# Designing an antibody against a Frankia DUF4262 protein

A helical glutamate stands out on the target, a DUF4262 domain-containing protein from Frankia, because both chains of the starting antibody Fv reach it. The surrounding site includes more acidic residues, an acidic loop and a partly hydrophobic surface formed by helices.

Target sequence: METELQFDGHRRHTAWIRDTIHRHGWAVQAVLAEPDTGEPDHAYTIGLTALHHPELLIAGLHPHDAAALLNQLATRIRAGDPPPADTTLDDLAPPRRHHLLTLDAAASDELLLHANALYQHPDGPPVAALQIIWSDPTGRLPWEAGCTGDATHQPLAGPPPDPPHRTTGDRPHP

Starting antibody: VH: QVQLVQSGAEVKKPGASVKVSCKASGYDIFDIFPHWVRQAPGQGLEWMGYIFPVYDRIKYNEKFKGKATMTSDTSASTAYMELSSLRSDDTAVYYCARASKSSRSKMPYWGQGTTVTVSS VL: DIVMTQSPSTLSASVGDRVTITCKASQSVDKSLAWYQQKPGKAPKLLISDKNRRFSGVPSRFSGSGSGTEFTLTISSLQPDDFATYFCQQRDYRGSTFGQGTKLEIK

Predicted starting complex, target first:
Amino acid sequence: METELQFDGHRRHTAWIRDTIHRHGWAVQAVLAEPDTGEPDHAYTIGLTALHHPELLIAGLHPHDAAALLNQLATRIRAGDPPPADTTLDDLAPPRRHHLLTLDAAASDELLLHANALYQHPDGPPVAALQIIWSDPTGRLPWEAGCTGDATHQPLAGPPPDPPHRTTGDRPHP
Amino acid sequence: QVQLVQSGAEVKKPGASVKVSCKASGYDIFDIFPHWVRQAPGQGLEWMGYIFPVYDRIKYNEKFKGKATMTSDTSASTAYMELSSLRSDDTAVYYCARASKSSRSKMPYWGQGTTVTVSS
Amino acid sequence: DIVMTQSPSTLSASVGDRVTITCKASQSVDKSLAWYQQKPGKAPKLLISDKNRRFSGVPSRFSGSGSGTEFTLTISSLQPDDFATYFCQQRDYRGSTFGQGTKLEIK
């Protein structure tokens, strides 16, 4: 009985995800981390792939705050005004700044479980995704000097932006 | 407390099949991805694949396609791994492990292992 | 596929020593690198995930570092309980690969 109730609950949740995508364009999945892992909570969209846009992910925020930011940006995307990947936004939740960081394929596979279950082609890469990186209260992003944020609460799921143009010594190599 | 309890050791002859079970207690198997990992005697660990039961989604290591079949039983909170056409080089300890809820590649929780011995 | 090569294969050390185990990937590896400890007859235990995040209950003498193709597990002051085999693991979306293991033996 208990196992059958748990199974019915999971079936209802996946049906809710599909229904929400059909009616609204996307669903938001919140993931509460297990205490033993030391991992942050995260949340992500499911359905922007069908709108030909990367999914969105945010880590280290309370689920309600995360969902608000995800829905706000996803609404802009549905309206035909997608901000470019790898850019910084000043207008998402002022006074904080936010950066759209491209996820590595491994990070997408790792973190966006339901989105990959629904949209990943069996022989293809994981869904494309962007991480909404939030700044500290002074507007400094995690890779900027003087940022006071705890890196363990907002791990970067992709490469940070290149540093400002100052030196010529550091080039990518194969 | 979270536990994965595997079925007991098996001794089989070449050509037979074996089905190893992994029962979850203290959590819902459908919240997570059960992984299977093998370790031949004196050898390292080999990842065999995972199953995401709520979607019936299965990923096999290519090396084990056709050898291993992964399934789950939702009413019993149990994952299964069946090995077919057993050969002596299938002798190993077979582990189930589960990923964390927030990341499917980290395996913080492991079953005790099931020794499968294949001998004439 | 990504090959993970550990070195050394066997390491002899004394209690109190600082030891370092290296894992080298055949390709650049994202953040999904983990370290496991295994004692004879037991299942592996997760020590470190995401290159440098200790799992709950893992002593602070264990630390991980590295990036790109080269990663290290360091035990700052070896204790009797630390004699075991250590494995690194990477994951990309095609699958997962373990290193071949490093057996840490008492000298």

All structures and binding effects here are computed rather than measured. Numbering is sequential along each chain and follows no antibody scheme. Each design is made from, and compared with, the best so far, called the parent sequence.

## Design 1

Q: Does mutating light-chain Ser32 to Asp help or harm binding?

A: Neither, really, in the prediction, so the parent sequence stays. This CDR-L1 serine hydrogen-bonds to target Glu110, the glutamate both chains reach. Aspartate replaces that bond with a close approach of negative charges. That would normally be unfavorable, and the contacts do not explain the tolerance.

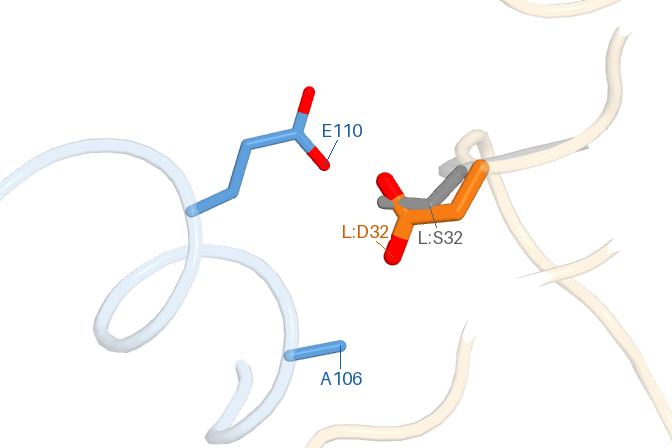
Light-chain Ser32 to Asp, with the old side chain in gray, the new one in orange, and target Ala106 and Glu110 in blue. Only one of the repeated predictions is pictured each time, with dashes for its possible hydrogen bonds; the text follows the consensus of the predictions, so the two can differ.

## Design 2

Q: Does heavy-chain Tyr109 to Lys push affinity up or down?

A: Down, as modelled, and the mutation is dropped. The CDR-H3 tyrosine hydrogen-bonds to target Asp36, whereas lysine finds no lasting partner despite its complementary charge. Elsewhere, heavy-chain Phe52 loses contact with target Leu113, and heavy-chain Ser102 with target Ala33, suggesting that the tyrosine helps position the wider interface.

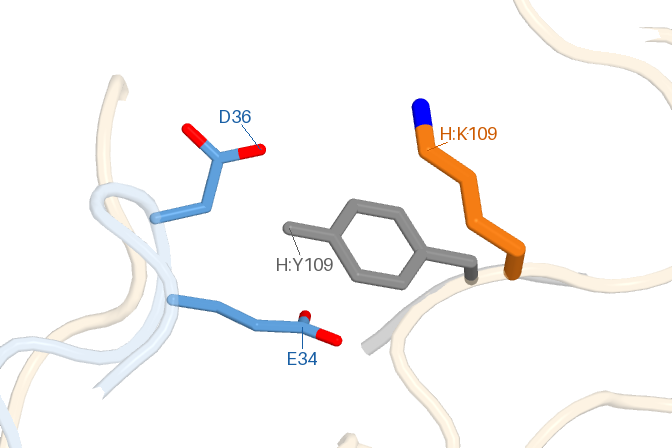
Heavy-chain Tyr109 to Lys, with target Glu34 and Asp36.

## Design 3

Q: What is the expected effect of heavy-chain Arg104 to Pro?

A: Essentially none is expected, so arginine stays. In CDR-H3 it forms a salt bridge with target Asp109 and hydrogen bonds to the target backbone. Proline gives these up and simply rests against target Glu110 and Leu113, so the salt bridge appears dispensable.

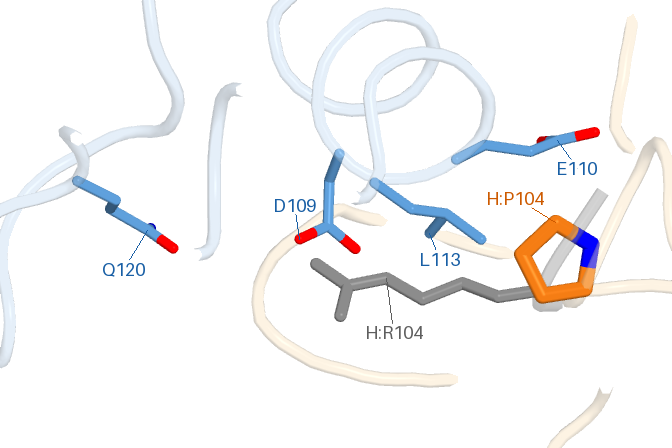
Heavy-chain Arg104 to Pro, with target Asp109, Glu110 and Leu113.

## Design 4

Q: If heavy-chain Ser102 to Phe, heavy-chain Ser105 to His and light-chain Asp92 to His were the only differences from the parent sequence, would binding remain the same?

A: No, it is predicted to decrease, and none is kept. Heavy-chain Phe102 meets target His42 but loses the serine's hydrogen bond to target Glu39. Heavy-chain His105 bonds to target Asp109 instead of Glu110, while light-chain position 92 stays peripheral. The small serines may fit the acidic surface better than rings do, but no mutation can be blamed individually.

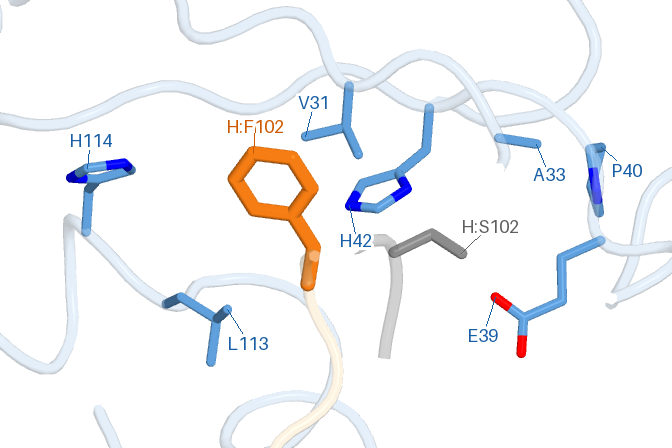
Heavy-chain Ser102 to Phe, with target Ala33, Glu39 and His42.

## Design 5

Q: Do heavy-chain Phe33 to Met, heavy-chain Tyr55 to Ile and light-chain Tyr93 to Trp together help or harm binding?

A: Neither, by the computation, and the parent sequence stands. Methionine loses the contact with target Leu113. Isoleucine keeps only target Ala117 from the tyrosine's broad footprint, giving up a hydrogen bond to target His114. Tryptophan retains the CDR-L3 packing and adds target Gly124. Either the effects offset each other or these positions are permissive.

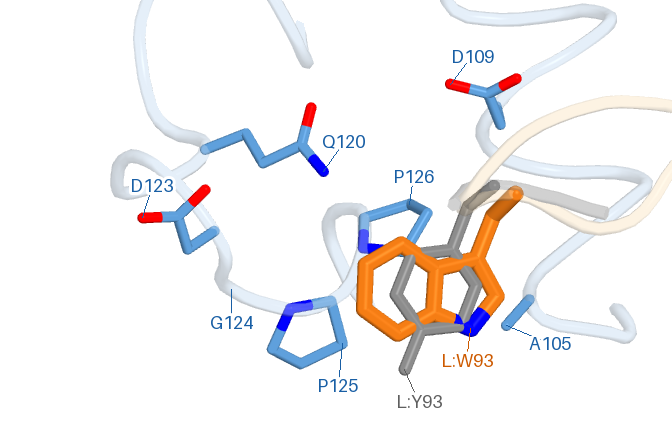
Light-chain Tyr93 to Trp, with target Ala105, Asp109, Gly124, Pro125 and Pro126.

## Design 6

Q: Which way does affinity move with heavy-chain Phe52 to Ser, Arg98 to Asn and Ser102 to Phe?

A: Sharply down, in the prediction, and the set is discarded. In the parent sequence, heavy-chain Phe52 covers target Leu113 and Ala117, heavy-chain Arg98 pairs with target Glu34, and heavy-chain Ser102 bonds to target Glu39. Removing hydrophobic, charged and polar anchors together may be too much. The variant cannot be placed reliably on the target, so its contacts are unknown.

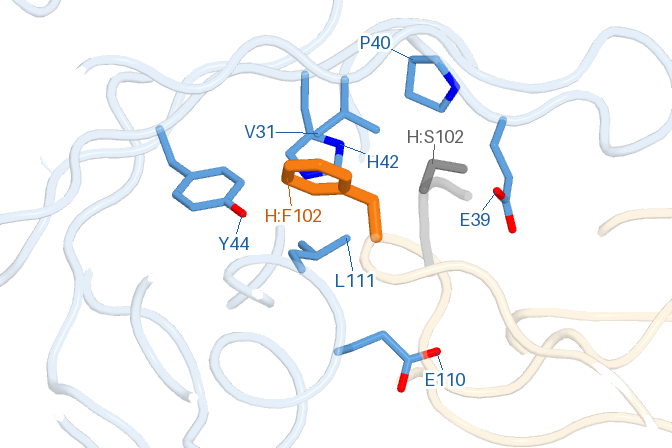
Heavy-chain Ser102 to Phe, laid onto the parent sequence's pose, with target Val31, Glu39 and His42.

## Design 7

Q: What should we expect from heavy-chain Ser102 to Lys with light-chain Arg91 to His and Asp92 to Tyr?

A: Binding is expected to diminish, so the parent sequence remains. Lysine gains a salt bridge to target Glu39, and tyrosine leans on target Ala106. However, light-chain position 91 loses its salt bridge to target Asp109, and heavy-chain Ser100 no longer bonds to target Glu39. The new contacts may come at the expense of more useful ones.

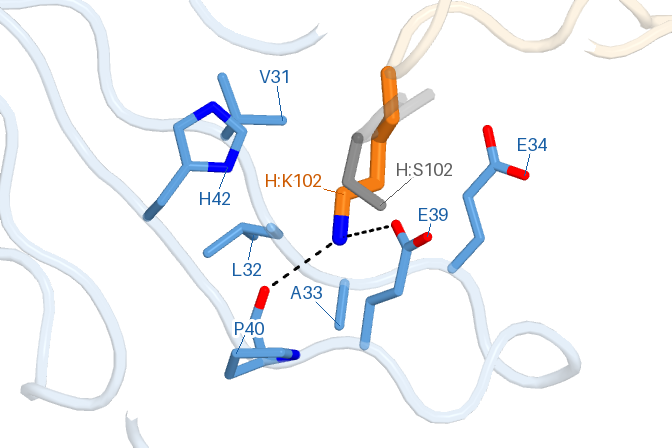
Heavy-chain Ser102 to Lys, with target Ala33, Glu39, Pro40 and His42.

## Design 8

Q: Would binding stay the same with heavy-chain Lys101 to Arg, Ser102 to Ala and Arg104 to Lys?

A: No, it is predicted to increase, and this becomes the parent sequence. The new arginine keeps the contacts with target Glu34 and adds a hydrogen bond to the backbone of target Leu32. Alanine sits against target Ala33 and Glu39 without the serine's hydrogen bond. The new lysine keeps the salt bridge to target Asp109 but loses the bonds to the target backbone. A closer fit between CDR-H3 and the acidic loop is plausible, though the credit belongs to the set.

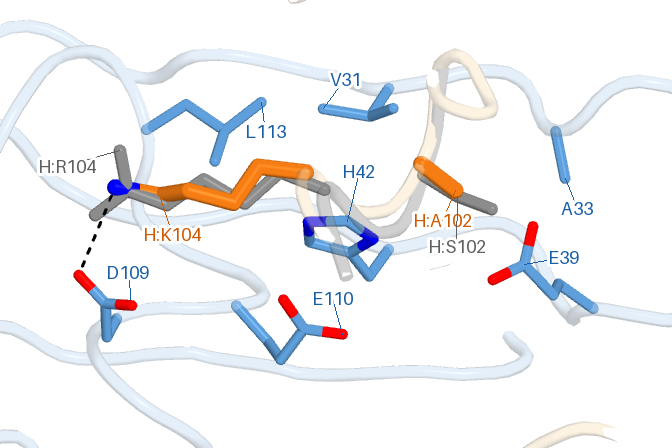
Heavy-chain Ser102 to Ala and Arg104 to Lys, with target Ala33, Glu39, Asp109 and Leu113.

## Design 9

Q: Does heavy-chain Lys104 to Asn help or harm?

A: It helps predicted binding and joins the parent sequence. Asparagine gives up the salt bridge to target Asp109, still touches target Leu113 and restores a backbone-to-backbone hydrogen bond with target Glu110. That glutamate also gains packing from heavy-chain Ser105 and a salt bridge from heavy-chain Lys106. A shorter, neutral side chain may let the loop settle around it.

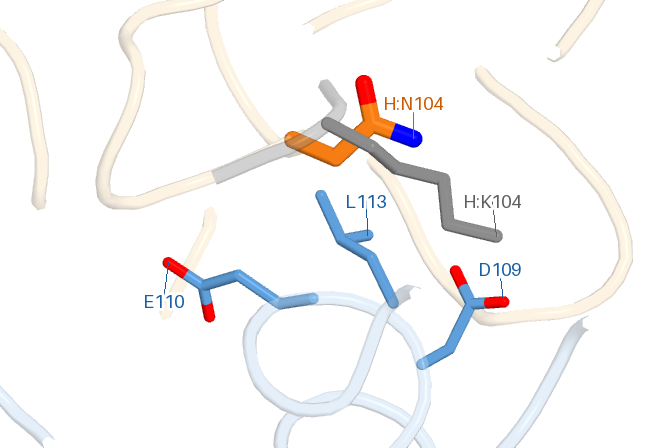
Heavy-chain Lys104 to Asn, with target Asp109, Glu110 and Leu113.

## Design 10

Q: Do heavy-chain Asp28 to Leu, light-chain Arg91 to Asn and light-chain Tyr93 to Phe push affinity up or down?

A: Neither direction, it seems from the modelling, and none is carried forward. Leucine loses the contacts with target Gln6 and His10, and asparagine loses the salt bridge to target Asp109. Phenylalanine preserves the tyrosine's packing, including target Pro125 and Pro126. The lost interactions and the tyrosine hydroxyl seem nonessential in this combination.

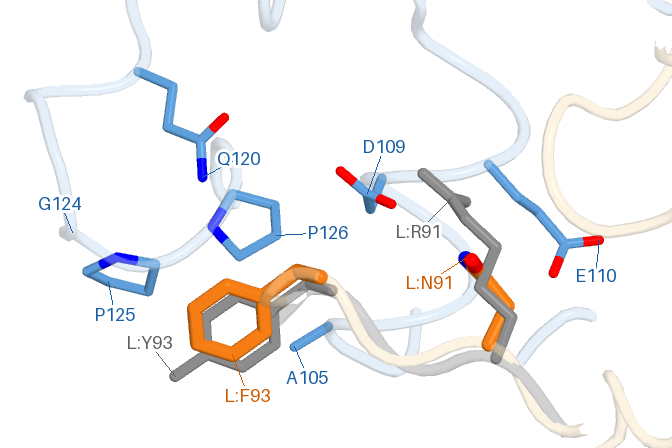
Light-chain Tyr93 to Phe and Arg91 to Asn, with target Ala105, Asp109, Pro125 and Pro126.

## Design 11

Q: What is heavy-chain Asp31 to Asn expected to do?

A: No real effect on binding is expected, and aspartate stays. This CDR-H1 residue only grazes target His10, while asparagine lies more fully against it. The extra contact apparently adds little.

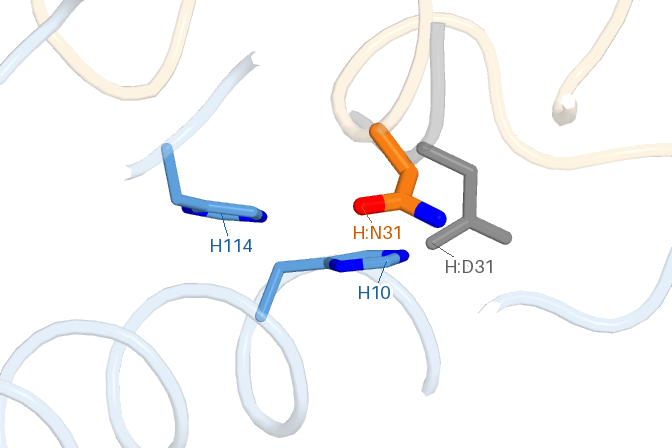
Heavy-chain Asp31 to Asn, with target His10 and His114.

## Design 12

Q: With only heavy-chain Phe30 to Tyr, Tyr55 to His and Ser103 to Tyr, would binding remain the same?

A: No, modelled binding decreases, and the set is dropped. Heavy-chain Tyr30 shifts from target Phe7 and His10 to Gly9 and Arg11. Histidine keeps the bond to target His114 but loses target Leu118. Heavy-chain Tyr103 gains packing while sacrificing the serine's hydrogen bond to target Glu110. Any of these could contribute.

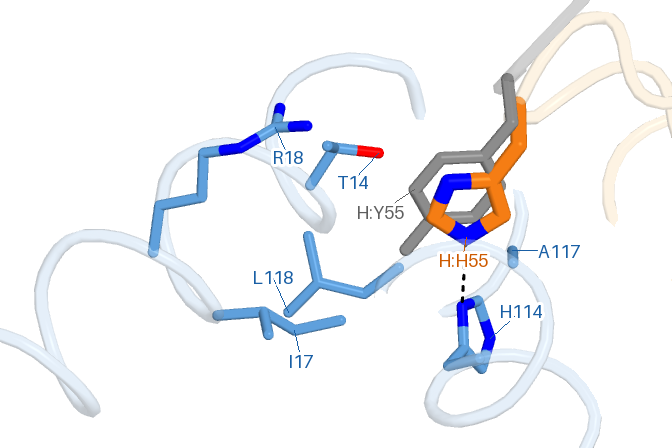
Heavy-chain Tyr55 to His, with target Thr14, His114, Ala117 and Leu118.

## Design 13

Q: Do heavy-chain Asp28 to Ser, Asp31 to Glu and Ala102 to Leu help or harm binding?

A: They harm predicted binding greatly and are not kept. Serine loses target His10, while glutamate gains a hydrogen bond to it. Leucine reaches target Val31, but heavy-chain Ser100 and Arg101 lose their bonds to target Glu39 and Leu32, respectively. Its bulk may displace these neighbors, although this design does not isolate that effect.

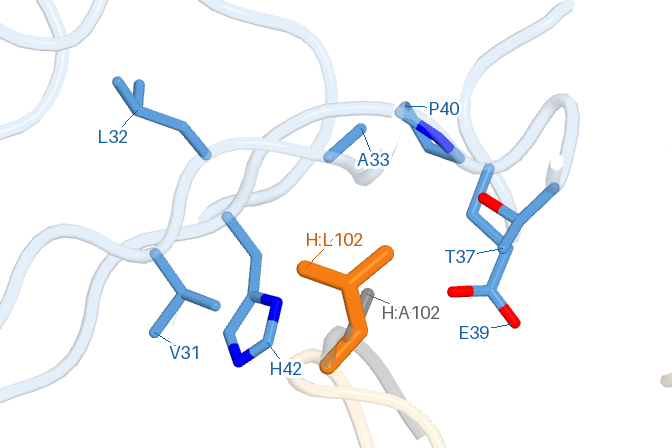
Heavy-chain Ala102 to Leu, with target Val31, Leu32, Ala33 and Glu39.

## Design 14

Q: Does heavy-chain Asn104 to Tyr move affinity up or down?

A: Down, as computed, so asparagine stays. Tyrosine hydrogen-bonds to target Asp109 and packs more broadly, but the backbone bond to target Glu110 disappears. How the loop sits may matter more here than how much surface the side chain covers.

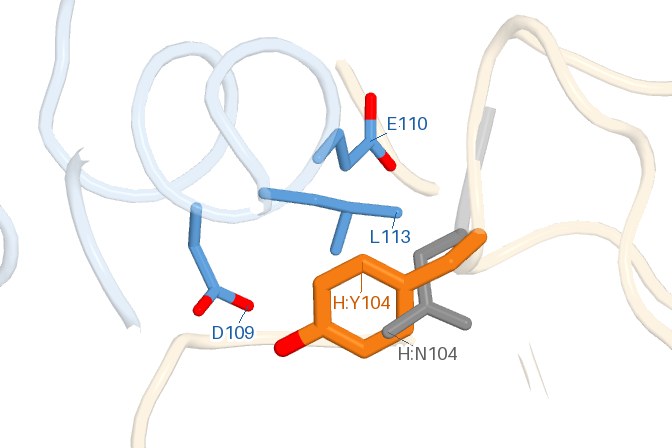
Heavy-chain Asn104 to Tyr, with target Asp109, Glu110 and Leu113.

## Design 15

Q: What effect is expected from heavy-chain Val54 to Ile?

A: Binding is expected to be about the same, and valine stays. This CDR-H2 valine touches target His10 and Thr14, while isoleucine touches only the threonine. The position seems to accept either branched hydrophobic residue.

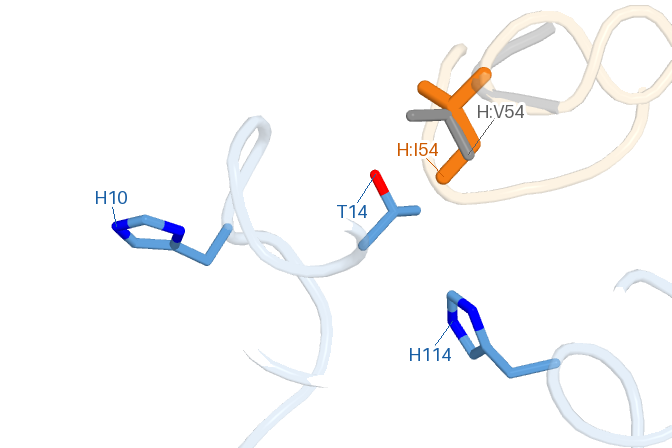
Heavy-chain Val54 to Ile, with target His10, Thr14 and His114.

## Design 16

Q: If heavy-chain Phe30 to Tyr were the only difference from the parent sequence, would binding remain the same?

A: Yes, predicted binding is about level, and phenylalanine stays. The ring keeps target His10 and trades target Phe7 for Arg11. The decline in design 12 therefore probably comes from its other mutations or from the combination.

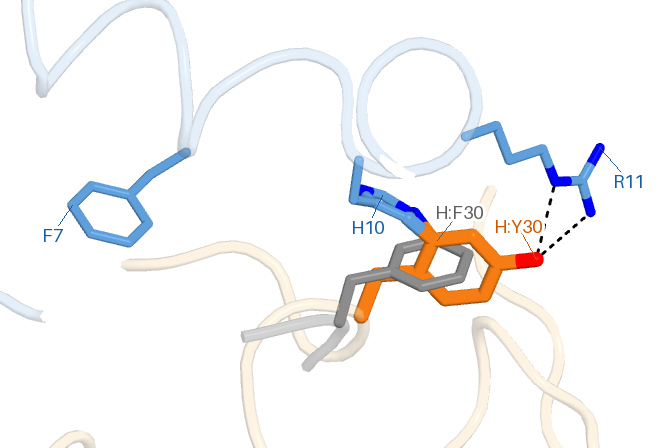
Heavy-chain Phe30 to Tyr, with target Phe7, His10 and Arg11.

## What the target wants

Design 9 is the best overall and is predicted to bind far better than the start. It carries heavy-chain Lys101 to Arg, Ser102 to Ala and Arg104 to Asn.

Final antibody: VH: QVQLVQSGAEVKKPGASVKVSCKASGYDIFDIFPHWVRQAPGQGLEWMGYIFPVYDRIKYNEKFKGKATMTSDTSASTAYMELSSLRSDDTAVYYCARASRASNSKMPYWGQGTTVTVSS VL: DIVMTQSPSTLSASVGDRVTITCKASQSVDKSLAWYQQKPGKAPKLLISDKNRRFSGVPSRFSGSGSGTEFTLTISSLQPDDFATYFCQQRDYRGSTFGQGTKLEIK

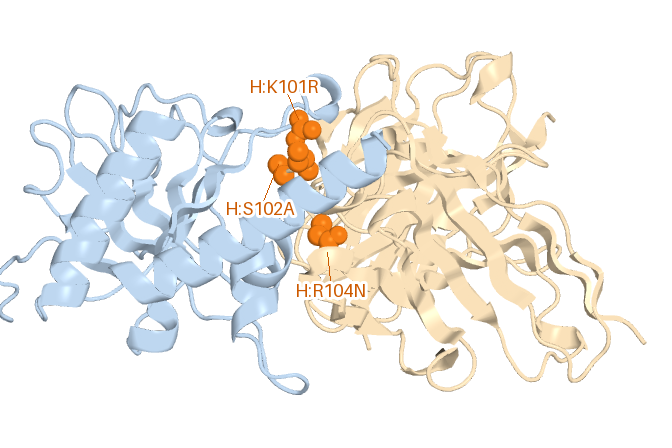
The final complex, with the target in pale blue, the antibody in pale orange and the side chains that differ from the start as orange spheres.

The predictions favor a CDR-H3 that fits closely against target Glu110 and the acidic loop containing target Glu34, Asp36 and Glu39. Heavy-chain Arg98 and Lys106 supply salt bridges, while heavy-chain Ser100, Arg101, Ser103, Ser105 and Tyr109 supply hydrogen bonds. Heavy-chain position 104 does best with compact, neutral asparagine. Heavy-chain position 102 appears to need a small residue, since every design with Phe, Lys or Leu there fares worse, though always alongside other mutations.

Around this core, heavy-chain Phe52 and Tyr55 provide aromatic cover for the helix bearing target Leu113 and Ala117, and light-chain position 93 keeps its packing with Tyr, Phe or Trp. Conservative mutations at heavy-chain positions 30, 31 and 54 change little. The predictions argue against adding bulk in the middle of CDR-H3, stripping several anchors at once, or assuming that an acidic target rewards every positive charge.